The target is the Nudix-like NDP and NTP phosphohydrolase YmfB from Myxococcota, possibly one domain of it: MVANVGALGDNADMSFPATLVVLVIVTHQGRYLVVQEHDGSWYLPAGRVEHGESLLDAAVRETAEEAGIAVEPTGIIGLDQEWPNGGVRIRVCFEGRPSADPTPKSAADEHTLGARWVTKDELRTMRLRGVDVLAWVERYESGARLPCSAFVWYGT

We start from this 76-residue minibinder: QMSPEQRARLRALLERSAKMFEDGLAANPDGDSVESLQRAEYRDPDDEGPDYDEIFTVPRAEVLAHLAEVRALLAQ

Predicted complex (target, then binder):
Amino acid sequence: MVANVGALGDNADMSFPATLVVLVIVTHQGRYLVVQEHDGSWYLPAGRVEHGESLLDAAVRETAEEAGIAVEPTGIIGLDQEWPNGGVRIRVCFEGRPSADPTPKSAADEHTLGARWVTKDELRTMRLRGVDVLAWVERYESGARLPCSAFVWYGT
Amino acid sequence: QMSPEQRARLRALLERSAKMFEDGLAANPDGDSVESLQRAEYRDPDDEGPDYDEIFTVPRAEVLAHLAEVRALLAQ
Repeated sequence: MVANVGALGDNADMSFPATLVVLVIVTHQGRYLVVQEHDGSWYLPAGRVEHGESLLDAAVRETAEEAGIAVEPTGIIGLDQEWPNGGVRIRVCFEGRPSADPTPKSAADEHTLGARWVTKDELRTMRLRGVDVLAWVERYESGARLPCSAFVWYGT
Repeated sequence: QMSPEQRARLRALLERSAKMFEDGLAANPDGDSVESLQRAEYRDPDDEGPDYDEIFTVPRAEVLAHLAEVRALLAQ
């Protein structure tokens, strides 16, 4: 009798759902890229990693969708973790720079109302979606980062 | 150019934003500011930010300007 373990393993297991999110500190000429949420508040380019997508690909995709900016990731600023109801959320903050025309989108769509390049002083006066925007900028400015090669992708 | 599905998604997001601030204005009709709360009922279901109830105190003038902008977008 071989597989009783499999049948018994159908009960409530110890796994829990996980949400992977990327954020990106994109810099250009001493300014930071921010996007406007549909409630009018400002945030970093950010979003959920999609099925089959690497963290780096998600960072590039989200920045293009939310801000209209082609970004080159240049490092990893850090990670954070929280336990929302029903699972865990892991966020990875990348740094990057524009790889093409740095003109951000100006028309609203299902992703954002638009995007802007702002100074750190402007960030302090804007209505930010959360205090984590300035916290990530401060961490970026501290110089703490890992190379993108610290992330190893085994897909595709 | 947005697909019909993308346009519907934008409309839903704009309507959710407007409702949050309209409810805030109704709750404090004479105040100089409106509390904006990321409650579950106003949260975008695709929200990737921290899962918390954070109250933002937004000047009434900014709320009204945002609602005017949202209503203009919805009229397109």

The site is built largely from charged and polar target residues. The binder's first helix lies along the target loops carrying H38, D39, D109 and E110, and its second helix touches H38, D39, G40 and A108. A binder loop reaches the target's R48, R89 and R129, while the binder's second strand meets target R127. Every structure and binding effect we discuss is predicted, and none has been measured.

We begin in the binder loop with E48P+G49D, which ranks far lower than the starting design. In that design, binder E48 rests against target R48, and the backbone of binder G49 hydrogen-bonds to target R89. The variant cannot be placed on the target with confidence. Proline restricts the backbone and replacing glycine takes away flexibility, so the loop may lose the shape it needs, though we cannot say which edit is responsible.

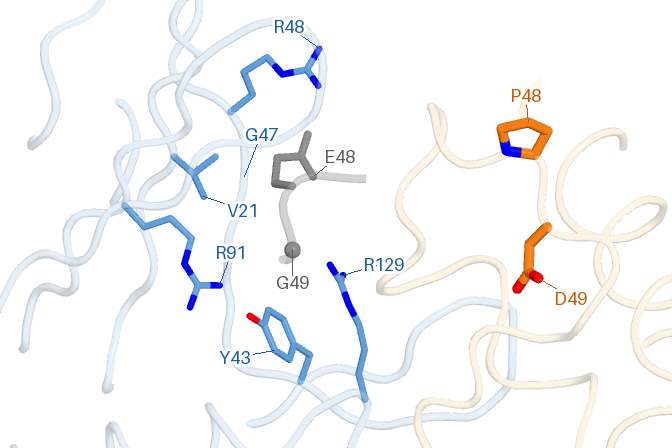
E48P+G49D is laid onto the earlier pose near target V21, G47 and R48, with old side chains gray, new ones orange and target residues blue. Only one of the repeated predictions is pictured each time, with dashes for its possible hydrogen bonds; the discussion ignores those that don't recur across predictions.

Moving to the first helix, L10E is predicted to bind more weakly. The leucine packs against target D109, whereas the glutamate only grazes target E110. The binder shifts, and although its L14 and S17 now lean on target H38, its M2 leaves target D109 and its Q6 loses both packing and a hydrogen bond with target E110. A negative charge beside two acidic residues is a likely cause.

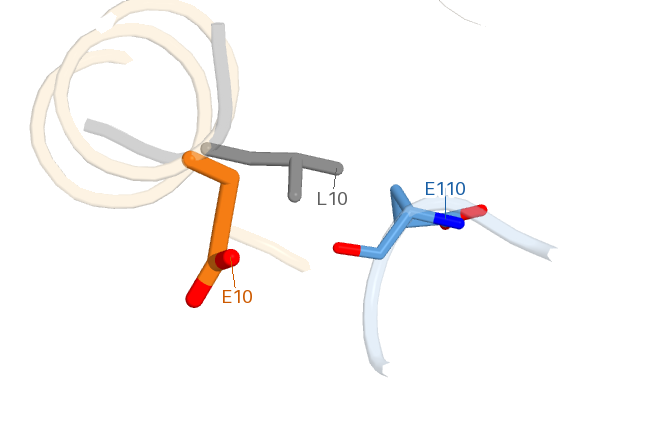
L10E is shown beside target E110, with the old binder laid onto the new pose.

On the second helix, L73R leaves the ranking about where it was. The leucine sits against target A108, and the arginine only brushes target A108 and L113. This small contact seems to tolerate a long, charged replacement without profiting from it. We keep the leucine.

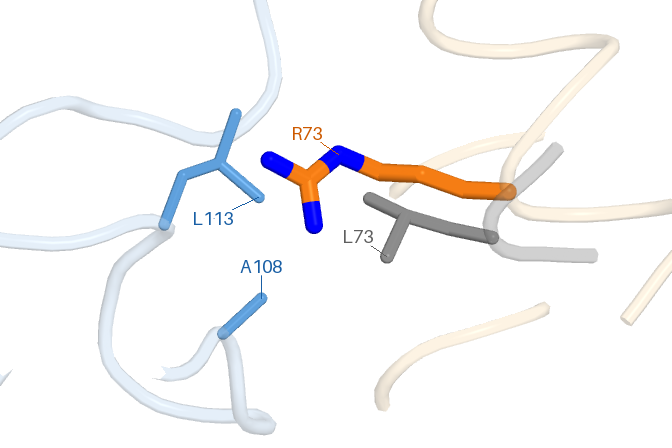
L73R is shown with target A108 and L113.

With L13D, predicted affinity falls sharply. Binder L13, on the first helix, packs against target H38 and E110, and with aspartate there the model finds no dependable placement. Aspartate is shorter, less favorable in a helix and charged like target E110, and any of these could contribute.

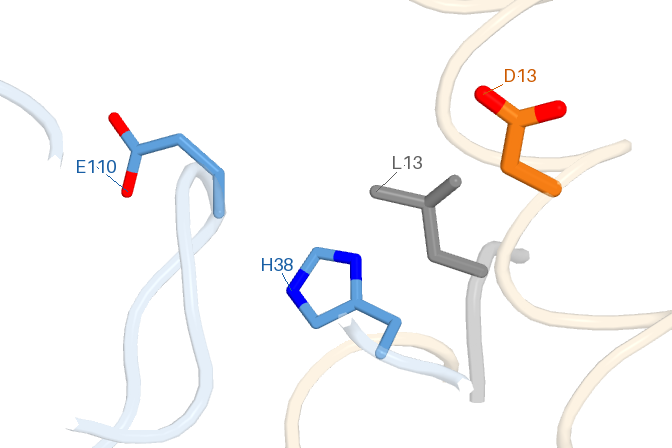
L13D is shown with target H38 and E110.

L10F ranks higher and becomes the current lead. Where the leucine reaches only target D109, the phenylalanine packs against target H38, A108, D109 and E110, spanning two loops. Notice that polar residues still offer carbon atoms and ring faces to pack on. A broad, uncharged side chain can cover them, presumably without the repulsion that glutamate meets in the same place.

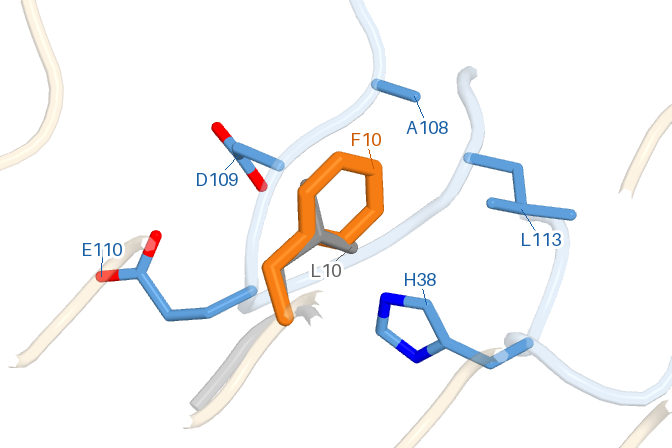
L10F is shown among target H38, A108, D109, E110 and L113.

Built on that lead, L13F+V58M is far less likely to bind, by the model. Binder L13 lies against target H38 and E110, and binder V58, on the second strand, against target R127. After both are enlarged, the pose is too uncertain for us to read new contacts. Crowding is plausible, but it could arise at either position.

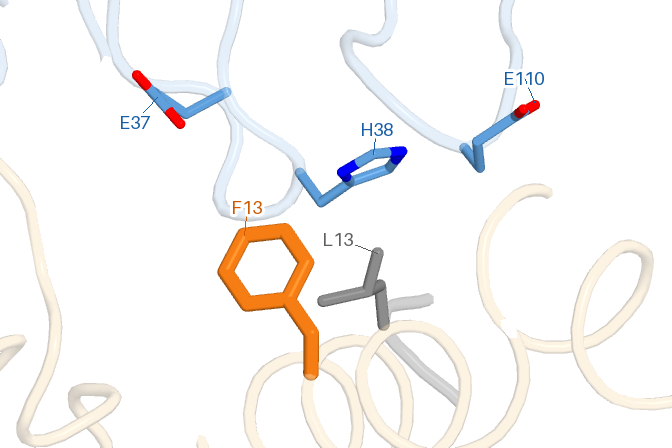
L13F is shown near target E37, H38 and E110.

Q38N, on the binder's first strand, makes no real difference to predicted affinity. The glutamine has no consistent contact with the target, and the shorter asparagine just skims target D39 and R129. This looks like an exchange of similar amides at the rim of the site, and the current lead stays as it is.

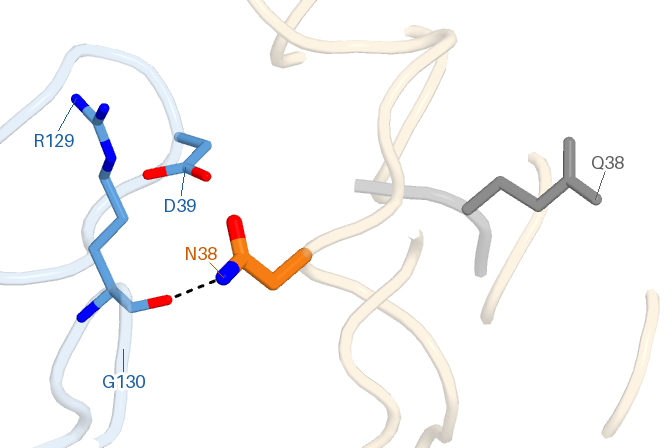
Q38N is shown near target D39, R129 and G130, with the old binder laid onto the new pose.

R9K also ranks about level with the current lead. On the first helix, lysine packs against target E110 just as arginine does, and elsewhere binder F56 settles against target R127. Either long, positive side chain appears to suit this acidic neighbor, and the arginine remains.

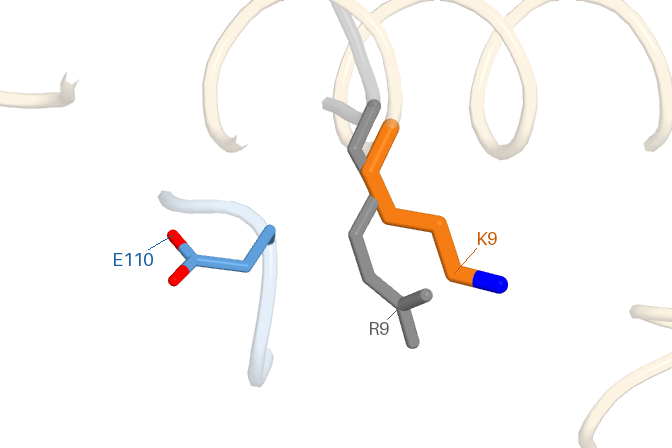
R9K is shown beside target E110.

Next comes L13E+F21L+E48Q, which ranks worse. Binder E13 keeps the contact with target H38 but gives up E110. On the same helix, binder F21 lightly touches target D39 and R127, and leucine retains only the touch on D39. In the loop, binder Q48 moves from target R48 to A46 and G47. Binder R9 trades its packing on target E110 for a salt bridge, and binder S17 gains contacts with target H38 and D39, yet these do not make up the difference. The result fits the idea that position 13 dislikes acids, though three simultaneous edits cannot establish it.

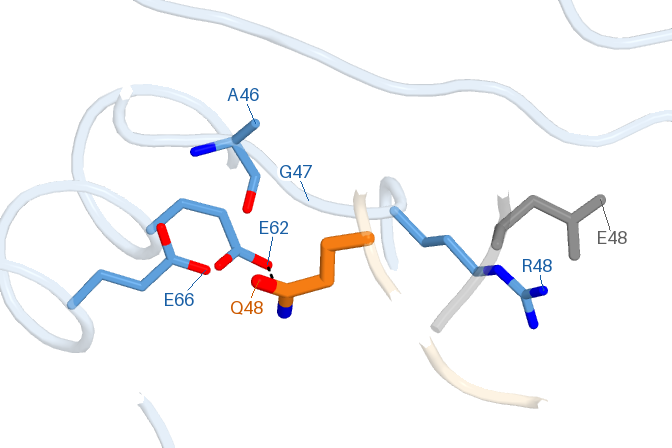
E48Q is shown near target A46, G47 and R48, with the old binder laid onto the new pose.

L13D+E48R+F56L is predicted to bind much more weakly than the current lead. Binder D13 holds on to target H38 but not E110, and binder R9 loses its packing on E110 too. Arginine at binder position 48 finds no stable partner, where glutamate lies against target R48. On the second strand, binder F56 grazes target R129, and leucine grazes L128 instead. We have already seen L13D do badly alone, and a positive charge near the target's arginines may add to the cost.

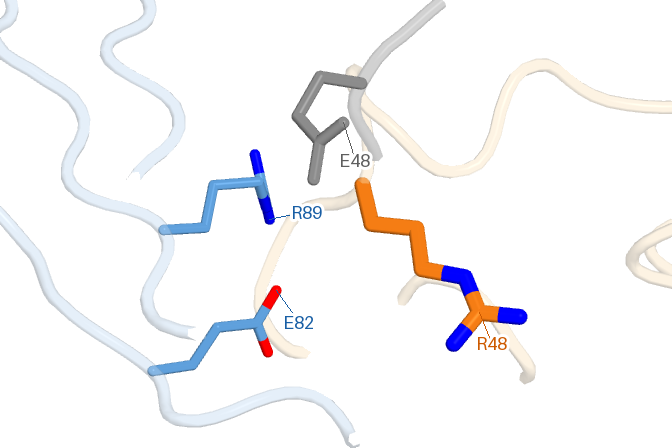
E48R is shown near target E82 and R89, with the old binder laid onto the new pose.

For D46A, in the binder loop, predicted affinity is essentially unchanged. Aspartate and alanine both make only glancing contact with target R48, so the charge seems to contribute little in this pose. The edit is not carried forward.

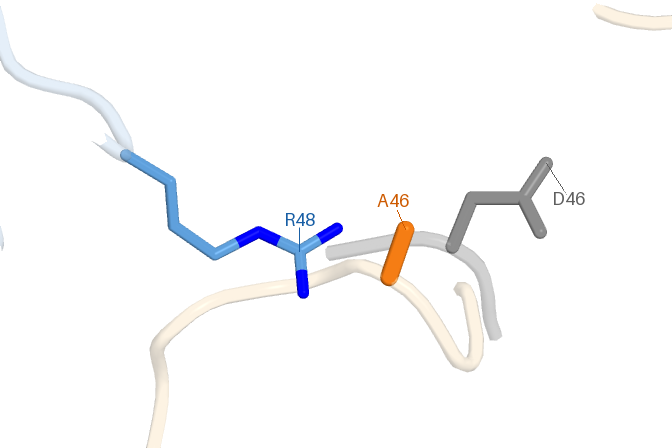
D46A is shown beside target R48.

F21H+Y52G is more likely to bind, by the model, and takes over as the current lead. Phenylalanine at binder position 21 hardly reaches target D39 and R127. Histidine packs on D39 and hydrogen-bonds to both the D39 backbone and R127, which suits a ring whose nitrogens can donate and accept. In the loop, glycine gives up the faint contact of binder Y52 with target E82, while binder H66 gains a hydrogen bond to the backbone of target G40. The histidine at 21 offers the more visible explanation, but the glycine might help by freeing the loop, and neither is tested alone.

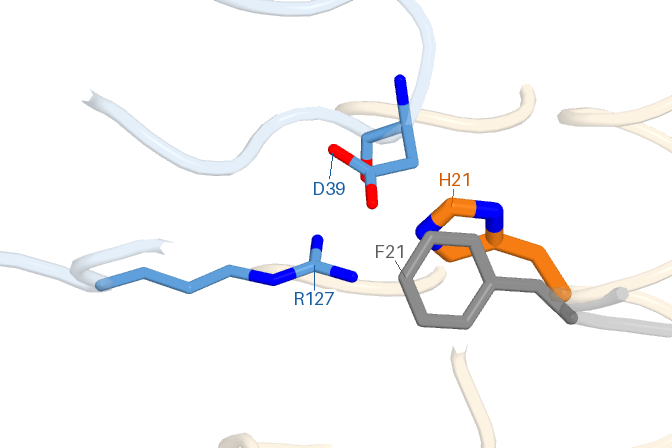
F21H is shown with target D39 and R127.

On the binder's first strand, S36V+L37V+Q38N ranks better, and all three edits enter the current lead. Their own contacts are slight: binder V36 picks up a touch on target R127, binder V37 loses one, and binder N38 grazes target D39. The larger changes lie elsewhere. Binder E54 now packs on target R129 and forms a salt bridge with it, although it also comes near the like-charged target D39. Binder R39 is no longer close to target R129, and binder H66 loses its bond to target G40. Valine favors strands, so the pair may help position the sheet. Q38N alone was neutral in an earlier design, which points toward the valines or the combination.

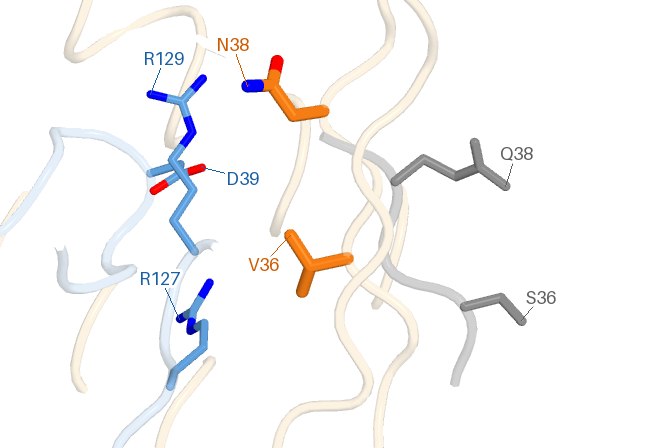
Q38N and S36V are shown near target D39, R127 and R129, with the old binder laid onto the new pose.

E48T ranks much the same as the current lead. Here binder E48 lies against target G47, while threonine packs on target V21, G47 and R48, and binder D51 gains a salt bridge to target R89. The extra contacts bring no clear benefit, but they suggest that position 48 can do without its negative charge. The glutamate stays.

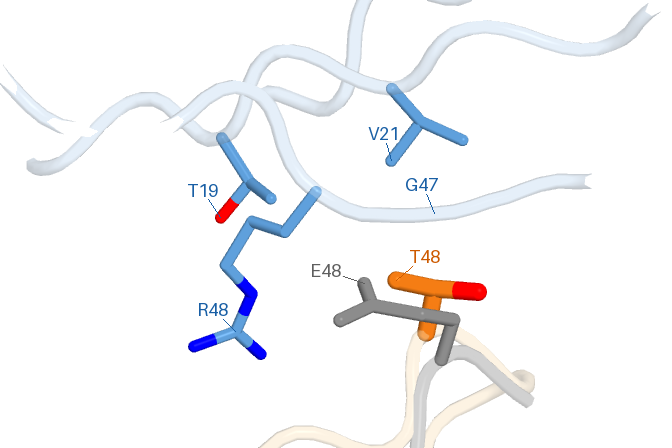
E48T is shown with target T19, V21, G47 and R48.

With A12R, on the first helix, predicted affinity rises, and this variant becomes the current lead. Neither alanine nor arginine holds a steady contact with the target. Elsewhere, binder R9 gains a hydrogen bond to the backbone of target E110, and binder E48 a salt bridge to target R89. Longer-range attraction to the acidic target loop is conceivable, but the contacts do not show how the edit acts.

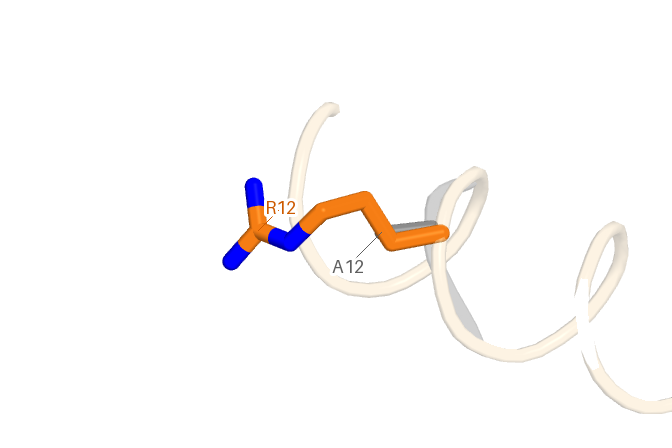
A12R is shown with no target residue close enough to be drawn.

R43E, in the binder loop, ranks lower. The arginine sits near the like-charged target R129, so you might expect a charge reversal to help. However, the glutamate finds no lasting contact, binder D47 loses its salt bridge to target R129, and binder E54 loses its packing on that residue. Binder N38 does gain a hydrogen bond to target D39. Perhaps the arginine helps organize an acid-rich part of the binder, which another negative charge unsettles.

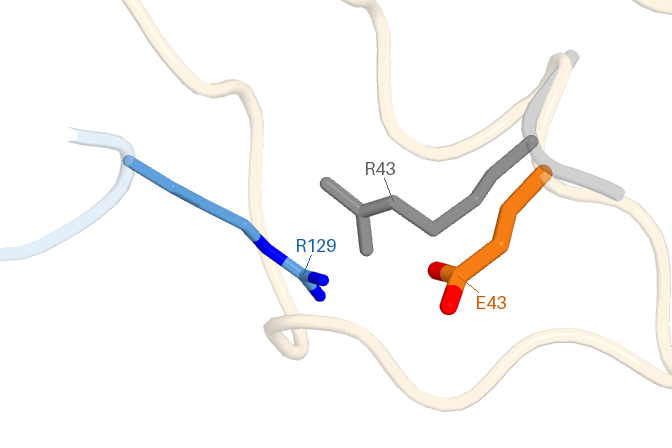
R43E is shown near target R129.

The best design overall therefore carries L10F+A12R+F21H+S36V+L37V+Q38N+Y52G. It ranks far higher than the start, and its interface is predicted with confidence: QMSPEQRARFRRLLERSAKMHEDGLAANPDGDSVEVVNRAEYRDPDDEGPDGDEIFTVPRAEVLAHLAEVRALLAQ

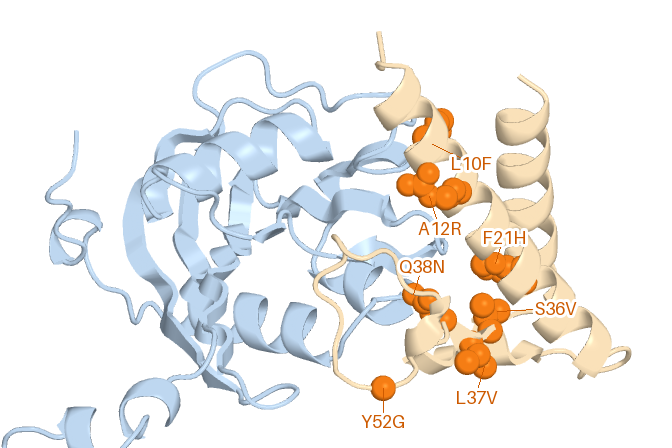
The final complex is shown with the target pale blue, the binder pale orange and side chains that differ from the start as orange spheres.

So what does this target want? At the H38 and A108–E110 loops of the target, the predictions favor a broad aromatic ring at binder position 10, leucine at 13 and a long positive side chain at 9, with binder Q6 hydrogen-bonding to target E110. Binder S17 and H66 hold the backbone of target H38. Histidine at binder position 21, favored together with glycine at 52, links target D39 and R127. Arginine at 12 and the edited first strand are also favored, apparently through indirect effects.

On the arginine-rich side, the best design pairs binder D47 and E54 with target R129 and binder E48 with target R48 and R89. Binder G49 bonds to R89 through its backbone, and binder F56 and V58 pack on target R127. Positions 46 and 73 tolerate the replacements tried, and 48 accepts threonine. The predictions argue against acids at binder positions 10, 13 and 43, against enlarging 13 and 58 together, and against pairing proline at 48 with aspartate at 49.